The surface that this nanobody covered on BWX81_00619, a nucleoid-associated protein from Spirochaetota, combined a glycine-rich loop with helices bearing exposed leucines and acidic side chains. Every structure here was computed, and every binding change reflects how a prediction rated the interface, with nothing measured.

Target sequence: MDLSNIFDMLKNPQALKMQAEEMQRKINAIRATGQAGGGMVKITLSGNMELLECLISPELSDIKDIPLLQDLIRAAHHDAAEKIKEAIQKEFAGSLGEFSTGIPFGNFPGNFKGTEV

Starting nanobody: EVQLVESGGGLVQAGGSLRLSCAASGSISSFFAVGWYRQAPGKQRVVVASIYRSGSTIYSNSVKGRFTISRDNAKNTVYLQMNSLKPEDTAVYYCWLEKPYGDFYWGQGTQVTVSS

Structure prediction before any mutation:
């Protein structure tokens, strides 16, 4: 979001709606892949935290230790979620100088210095 | 911060054996997984073997039955016993450790060369 557009958004409710929709599209376009077991399970999430892929290595095709598979999936998802948070933070880092309330998943207000909420 | 040092690589004839060791600077009993991967010239890294906190092991299909991963938690050391070596096993072998929730550590690697 460009700081020069904030005045226009305050005067025009439709412009504010379009900016929010653009922000949501940027978030939805973000992708990150997490992994566990050195890559035995890989999970890809969108910036909206939608599960896009869950790739299980063929070496696990006859796994009998189901609790281990569950642990691998949880660990890969956690890794992907952390990467998504970082990617959202980086995407909106330039915009944080304009306002600080627009990042739903990255470092939240307690981590920002010098940015207004 | 965990540091890993691999050793035991070298040149060996096909059909021979090597035992790789990986010494960790911290306790390995708290890790989610420890393992080995390898990278052959011009190829991507692939996981070779892993051992999990529960004691369960996973092997790549290319090494199953020939390689054995083990660990000694008291010595903070991970081992890879490699038997019936083939020229296709030639690669740099890396030890890796994975903490719960994302921290992943790996060493500088040790060269294994299997001559025909």
């Amino acid at each position: 979001m460009d700081l020069s557009n904030i005045f226009d958004m305050l005067k025009n409710p439709q412009a504010l709606k379009m900016q929010a929709e653009e922000m949501q599209r940027k978030i939805n376009a973000i992708r990150a892949t997490g992994q566990a077991g050195g890559g035995m399970v890989k999970i890809t999430l969108s910036g909206n935290m939608e599960l896009l892929e869950c790739l299980i290595s063929p070496e696990l095709s006859d796994i009998k230790d189901i609790p281990l598979l569950q642990d691998l999936i949880r660990a890969a998802h956690h890794d992907a979620a952390e990467k998504i948070k970082e990617a959202i933070q980086k995407e909106f880092a330039g915009s944080l100088g304009e306002f600080s309330t627009g990042i739903p998943f990255g470092n939240f207000p307690g981590n920002f210095k010098g940015t207004e909420v | 911060e965990v540091q890993l040092v691999e050793s035991g690589g070298g040149l060996v004839q096909a059909g021979g054996s090597l035992r790789l060791s990986c010494a960790a600077s911290g306790s390995i009993s708290s890790f989610f997984a420890v393992g080995w991967y390898r990278q052959a010239p011009g190829k991507q890294r692939v996981v070779v073997a892993s051992i999990y906190r529960s004691g369960s092991t996973i092997y790549s299909n290319s090494v199953k039955g020939r390689f054995t991963i083990s660990r000694d938690n008291a010595k903070n050391t991970v081992y890879l016993q490699m038997n019936s070596l083939k020229p296709e096993d030639t690669a740099v072998y890396y030890c890796w450790l994975e903490k719960p929730y994302g921290d992943f550590y790996w060493g500088q690697g040790t060269q294994v060369t299997v001559s025909s």

Numbering runs sequentially along each chain, not by an antibody scheme. Each variant added binder mutations to the template, the best design so far, and was compared with it.

## Variant 1: position 96

W96→L sent computed binding sharply down. The CDR3 tryptophan had rested against target G37 and G38, and with leucine the complex could not be modelled reliably. Glycines leave the backbone exposed, which may suit a broad, flat ring better than a branched side chain.

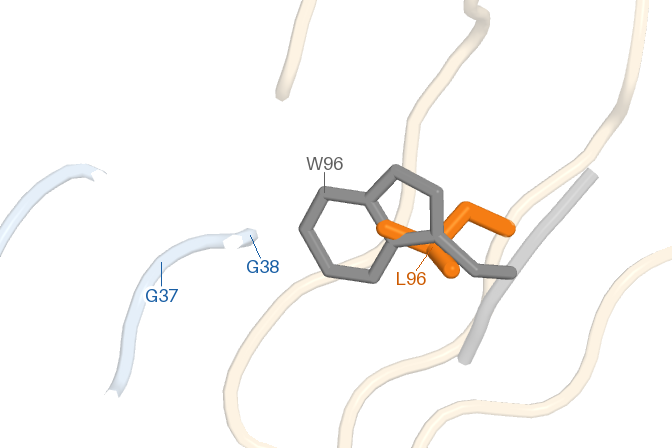
W96→L beside target G37 and G38, with the old side chain gray, the new one orange and target residues blue. In every panel, a dashed line is a polar contact in that particular model; a bond that most other predictions lack is treated as absent in the text.

## Variant 2: CDR2 and position 98

Y52→H/S54→D/I58→V/E98→I left computed binding about level, so the template stayed. The nanobody sat differently: H52 hydrogen-bonded to target D65, and V58 lay against target I63 and D65 instead of M40 and L60. I98 met target L72, giving up the glutamate's hydrogen bonds to the glycine loop. New contacts apparently offset those lost.

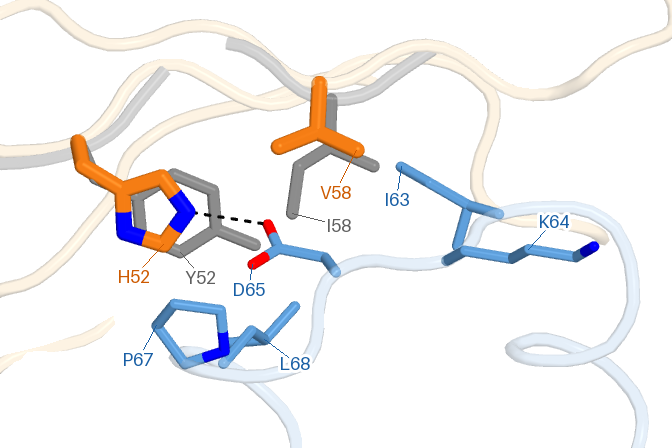
Y52→H and I58→V near target I63, D65, P67 and L68, with the old binder laid onto the new pose.

## Variant 3: all three CDRs

A33→L/S56→T/Y101→F/D103→P was expected to help and became the template. In a shifted pose, L33 in CDR1 grazed target G37, M40, L68 and L72. T56 in CDR2 kept the hydrogen bond to target D65 and added packing there and on I63. F101 in CDR3 reached target R74 as well as H78, while position 103 remained free of the target. Extra nonpolar contact may explain the gain, but no mutation was tested alone.

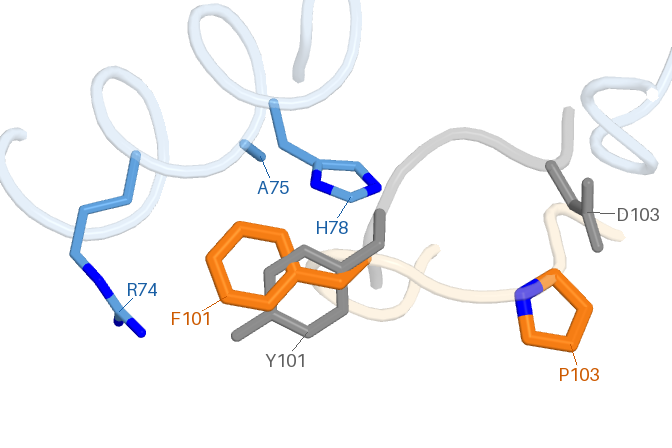
Y101→F and D103→P, shown with target R74, A75 and H78.

## Variant 4: positions 59 and 100

Y59→M/P100→A made no real difference to computed binding and was dropped. Position 59 only brushed target E59 with either side chain. A100, like the proline, skimmed target A75, and also H78, probably too lightly to matter.

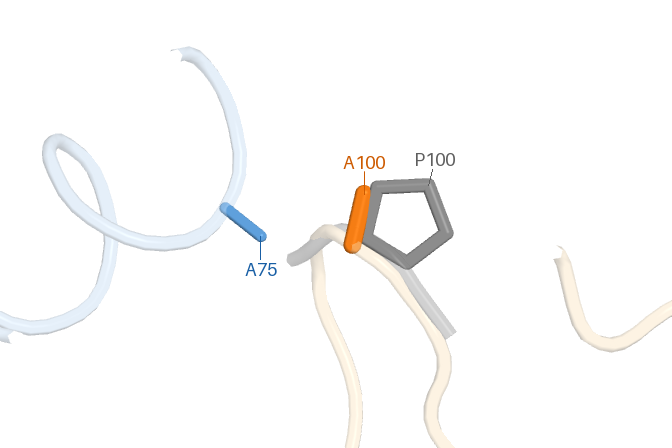
P100→A near target A75, with the old binder laid onto the new pose.

## Variant 5: positions 32 and 96

With F32→R/W96→T, computed binding fell steeply. R32 in CDR1 kept the phenylalanine's contacts with target D71 and L72 and added a salt bridge to D71, but T96 lost the tryptophan's hold on target G37. Given variant 1, removing the tryptophan was the likelier cause, although the arginine may have contributed.

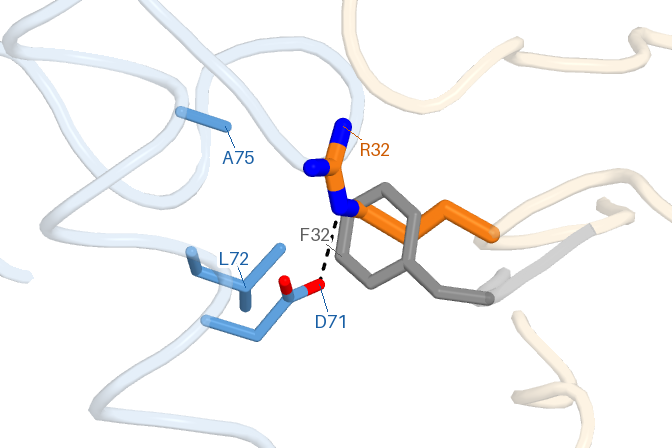
F32→R beside target D71, L72 and A75.

## Variant 6: positions 33 and 102

L33→Y/G102→R was expected to hurt badly and gave no dependable complex. L33 had fitted loosely between the target's glycine loop and leucines, where a tyrosine might be too bulky. G102 had no lasting target contact, but replacing it could have restricted the CDR3 backbone.

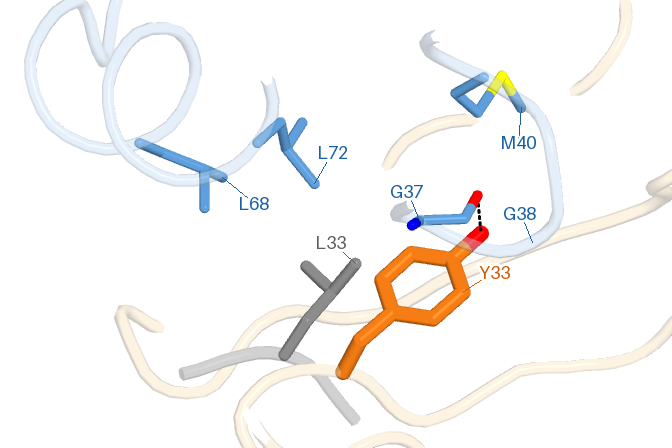
L33→Y among target G37, G38, M40, L68 and L72.

## Variant 7: positions 54 and 103

Computed binding dropped heavily with S54→L/P103→E, and no convincing pose emerged. S54 in CDR2 had hydrogen-bonded to target D65, which leucine's side chain cannot do. P103 had not engaged the target, so any effect there may have come through loop shape.

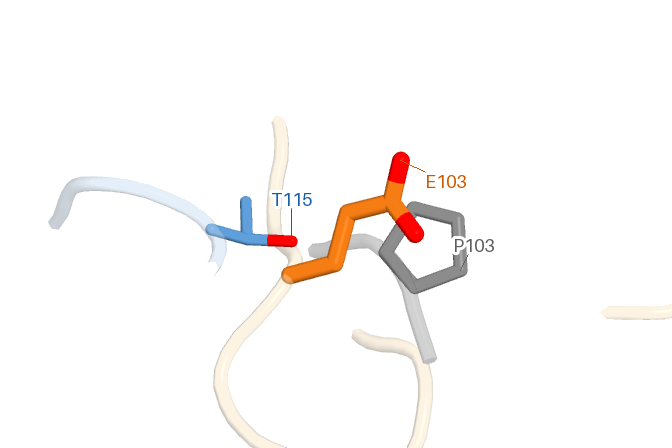
P103→E, shown with target T115.

## Variant 8: the CDR2 region

S50→F/T56→H/I58→R/Y59→K drove computed binding far down, leaving the nanobody's placement uncertain. S50 and Y59 had only grazed the target, whereas T56 had hydrogen-bonded to target D65 and I58 had nestled against target M40, L60 and L68. A charge on that greasy patch was a plausible culprit, though not the only one.

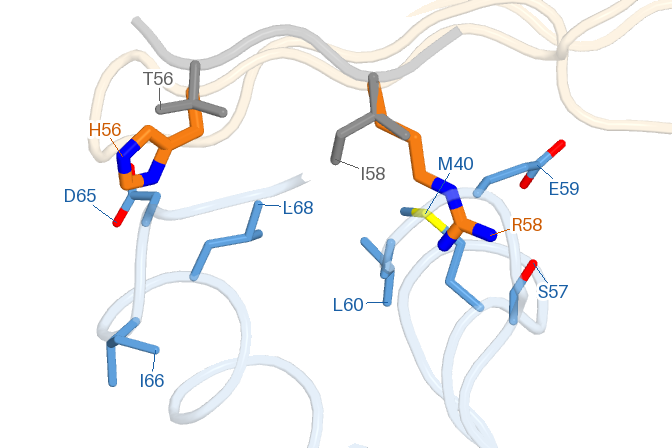
I58→R and T56→H near target M40, L60, D65 and L68, with the variant laid onto the earlier design's pose.

## Variant 9: position 100

P100→L raised computed binding and was carried forward. Where proline had merely skimmed target A75, leucine packed against D71, R74 and A75 on that helix. Since alanine had brought no gain in variant 4, longer hydrophobic reach probably mattered more than removing proline. Even charged residues offer carbon atoms for such packing.

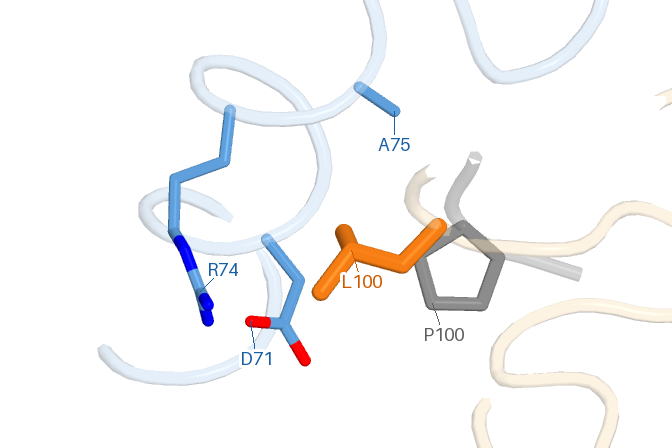
P100→L against target D71, R74 and A75.

## Variant 10: positions 32, 33, 58 and 102

F32→Y/L33→M/I58→M/G102→A was expected to hurt. Y32 preserved the ring's contacts with target D71, L72 and A75. M33 settled on target L72 in place of leucine's scattered light contacts, M58 lost isoleucine's contact with target L68, and A102 just reached target H78. These modest changes did not single out a cause.

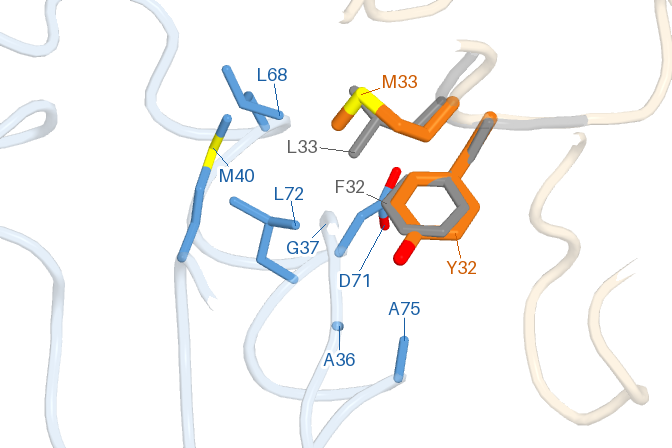
F32→Y and L33→M near target G37, M40, L68, D71, L72 and A75.

## Variant 11: position 104

After F104→E, computed binding held roughly steady, and the mutation was set aside. Neither side chain made lasting target contact from this CDR3 position, which may explain the tolerance. The binder's framework Y37 gained packing and a hydrogen bond at target G38, without a clear benefit.

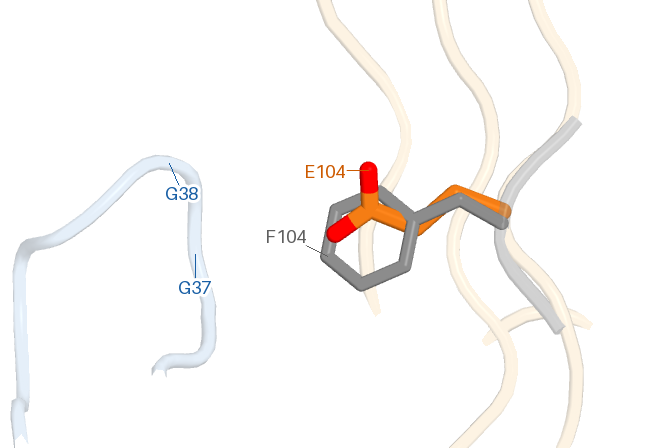
F104→E, shown with target G37 and G38.

## Variant 12: positions 52 and 102

Y52→R/G102→L brought a large fall in computed binding, with no trustworthy pose. Y52 in CDR2 had lain across target D65, P67, L68 and D71, hydrogen-bonding to D71 and the P67 backbone. Arginine may have covered this mixed surface poorly, though the noncontacting G102 had also been replaced.

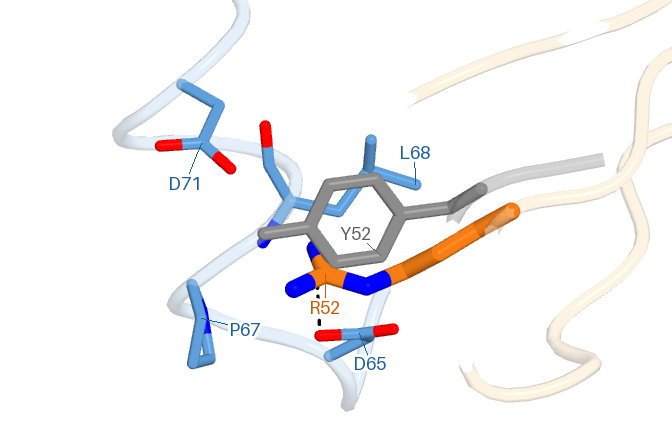
Y52→R near target D65, P67, L68 and D71.

## Variant 13: positions 33 and 52

L33→I/Y52→R was expected to hurt greatly. I33 lightly touched target M40 and L68, no longer reaching G37 or L72. R52 formed salt bridges with target D65 and D71, but the tyrosine's P67 contacts disappeared, as did binder R53's salt bridge to D71 and binder S54's hydrogen bond to D65. Arginine may have displaced its neighbours from these acids, adding little while sacrificing the ring.

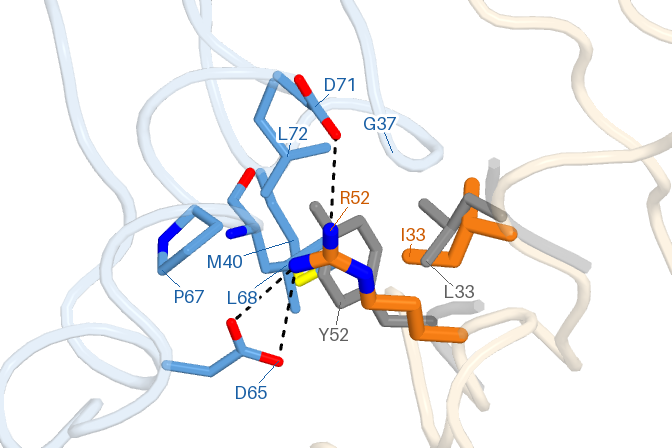
Y52→R and L33→I among target M40, D65, P67, L68 and D71.

## Variant 14: position 58 and CDR3

Computed binding went down markedly with I58→V/F101→R/G102→Y/F104→L. V58 kept target M40 and L60 and met E59, but lost L68. R101 retained target H78, while both it and L100 lost target R74, perhaps through repulsion between the arginines. Positions 102 and 104 still made no steady contact.

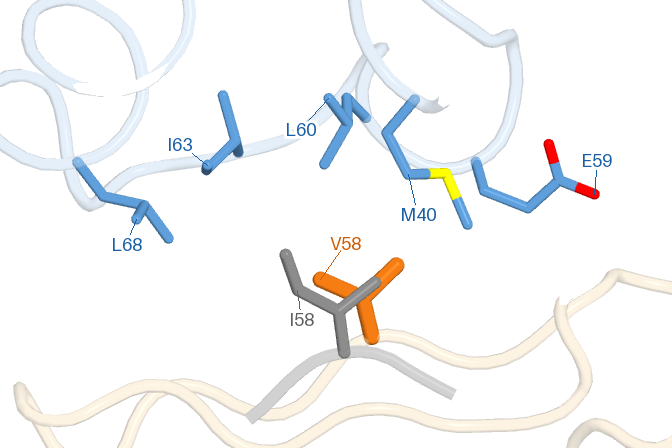
I58→V near target M40, E59, L60 and L68.

## Variant 15: positions 57 and 104

T57→I/F104→E lifted computed binding and became the template. Neither position, in CDR2 or CDR3, held the target before or after, so direct contacts did not explain the gain. The pose shifted: binder F32 traded target A75 for L68, framework Y37 and V47 gained target G38 and M40 respectively, and Y52 released target D65 and the P67 backbone. F104→E alone had been neutral, pointing to T57→I or the combination.

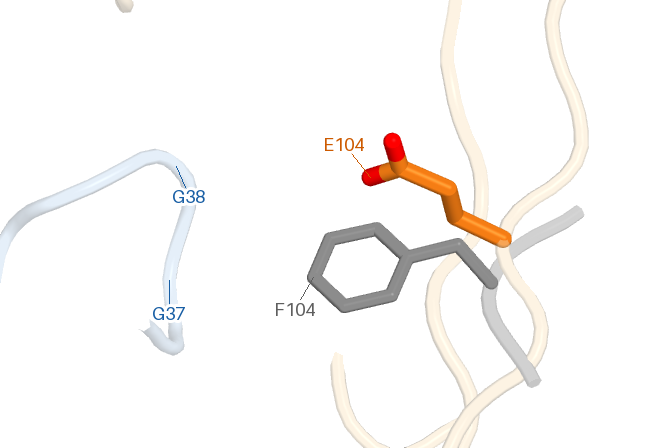
F104→E, shown with target G37 and G38.

## Variant 16: CDR2 and position 101

Y52→N/S54→N/Y59→L/F101→L lowered computed binding. N52 gained a hydrogen bond to target D65 and kept L68 but lost L72, while N54 lacked the serine's bond to D65. L59 still only brushed target E59, and L101 kept target R74 and H78 but lost A75. Smaller replacements for the rings probably covered the helix less well.

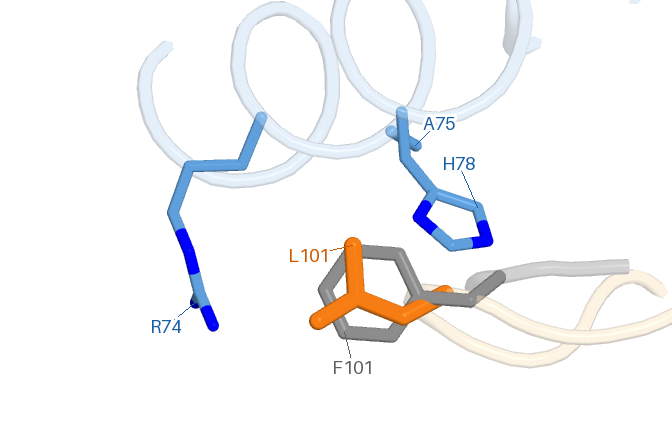
F101→L beside target R74, A75 and H78.

## What this target wants from a binder

The best design was variant 15, carrying A33→L/S56→T/T57→I/P100→L/Y101→F/D103→P/F104→E. Its computed binding was far above the start's, although the modelled interface was only moderately confident.

Final nanobody: EVQLVESGGGLVQAGGSLRLSCAASGSISSFFLVGWYRQAPGKQRVVVASIYRSGTIIYSNSVKGRFTISRDNAKNTVYLQMNSLKPEDTAVYYCWLEKLFGPEYWGQGTQVTVSS

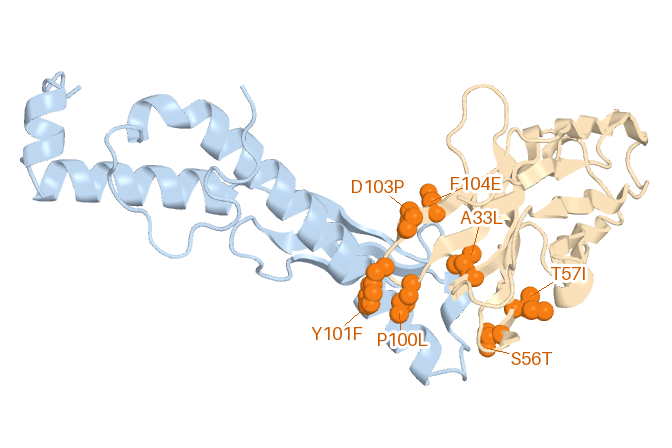
The whole final complex, with the target pale blue, the binder pale orange and side chains that differ from the start as orange spheres.

Along the target helix from L68 to H78, the predictions favored aromatic rings at binder positions 32, 52 and 101, and leucine at 100, the only gain traced to a single mutation. Target M40 and L60 suited hydrophobic I58, with framework V47 also covering M40. Target D65 suited small hydroxyl donors, S54 and T56.

At the target's glycine loop, the predictions favored L33 and Y37 for packing and E98 for a backbone hydrogen bond. They also favored keeping W96, even though it was not among the final design's main contacts.

Arginine at binder positions 32, 52, 58 or 101 appeared only in variants with far weaker computed binding, even when salt bridges formed. Every variant replacing G102 also declined. These warnings came from combined mutations, but together they favored preserving close nonpolar packing and the CDR3 glycine over adding positive charge to match the target's acids.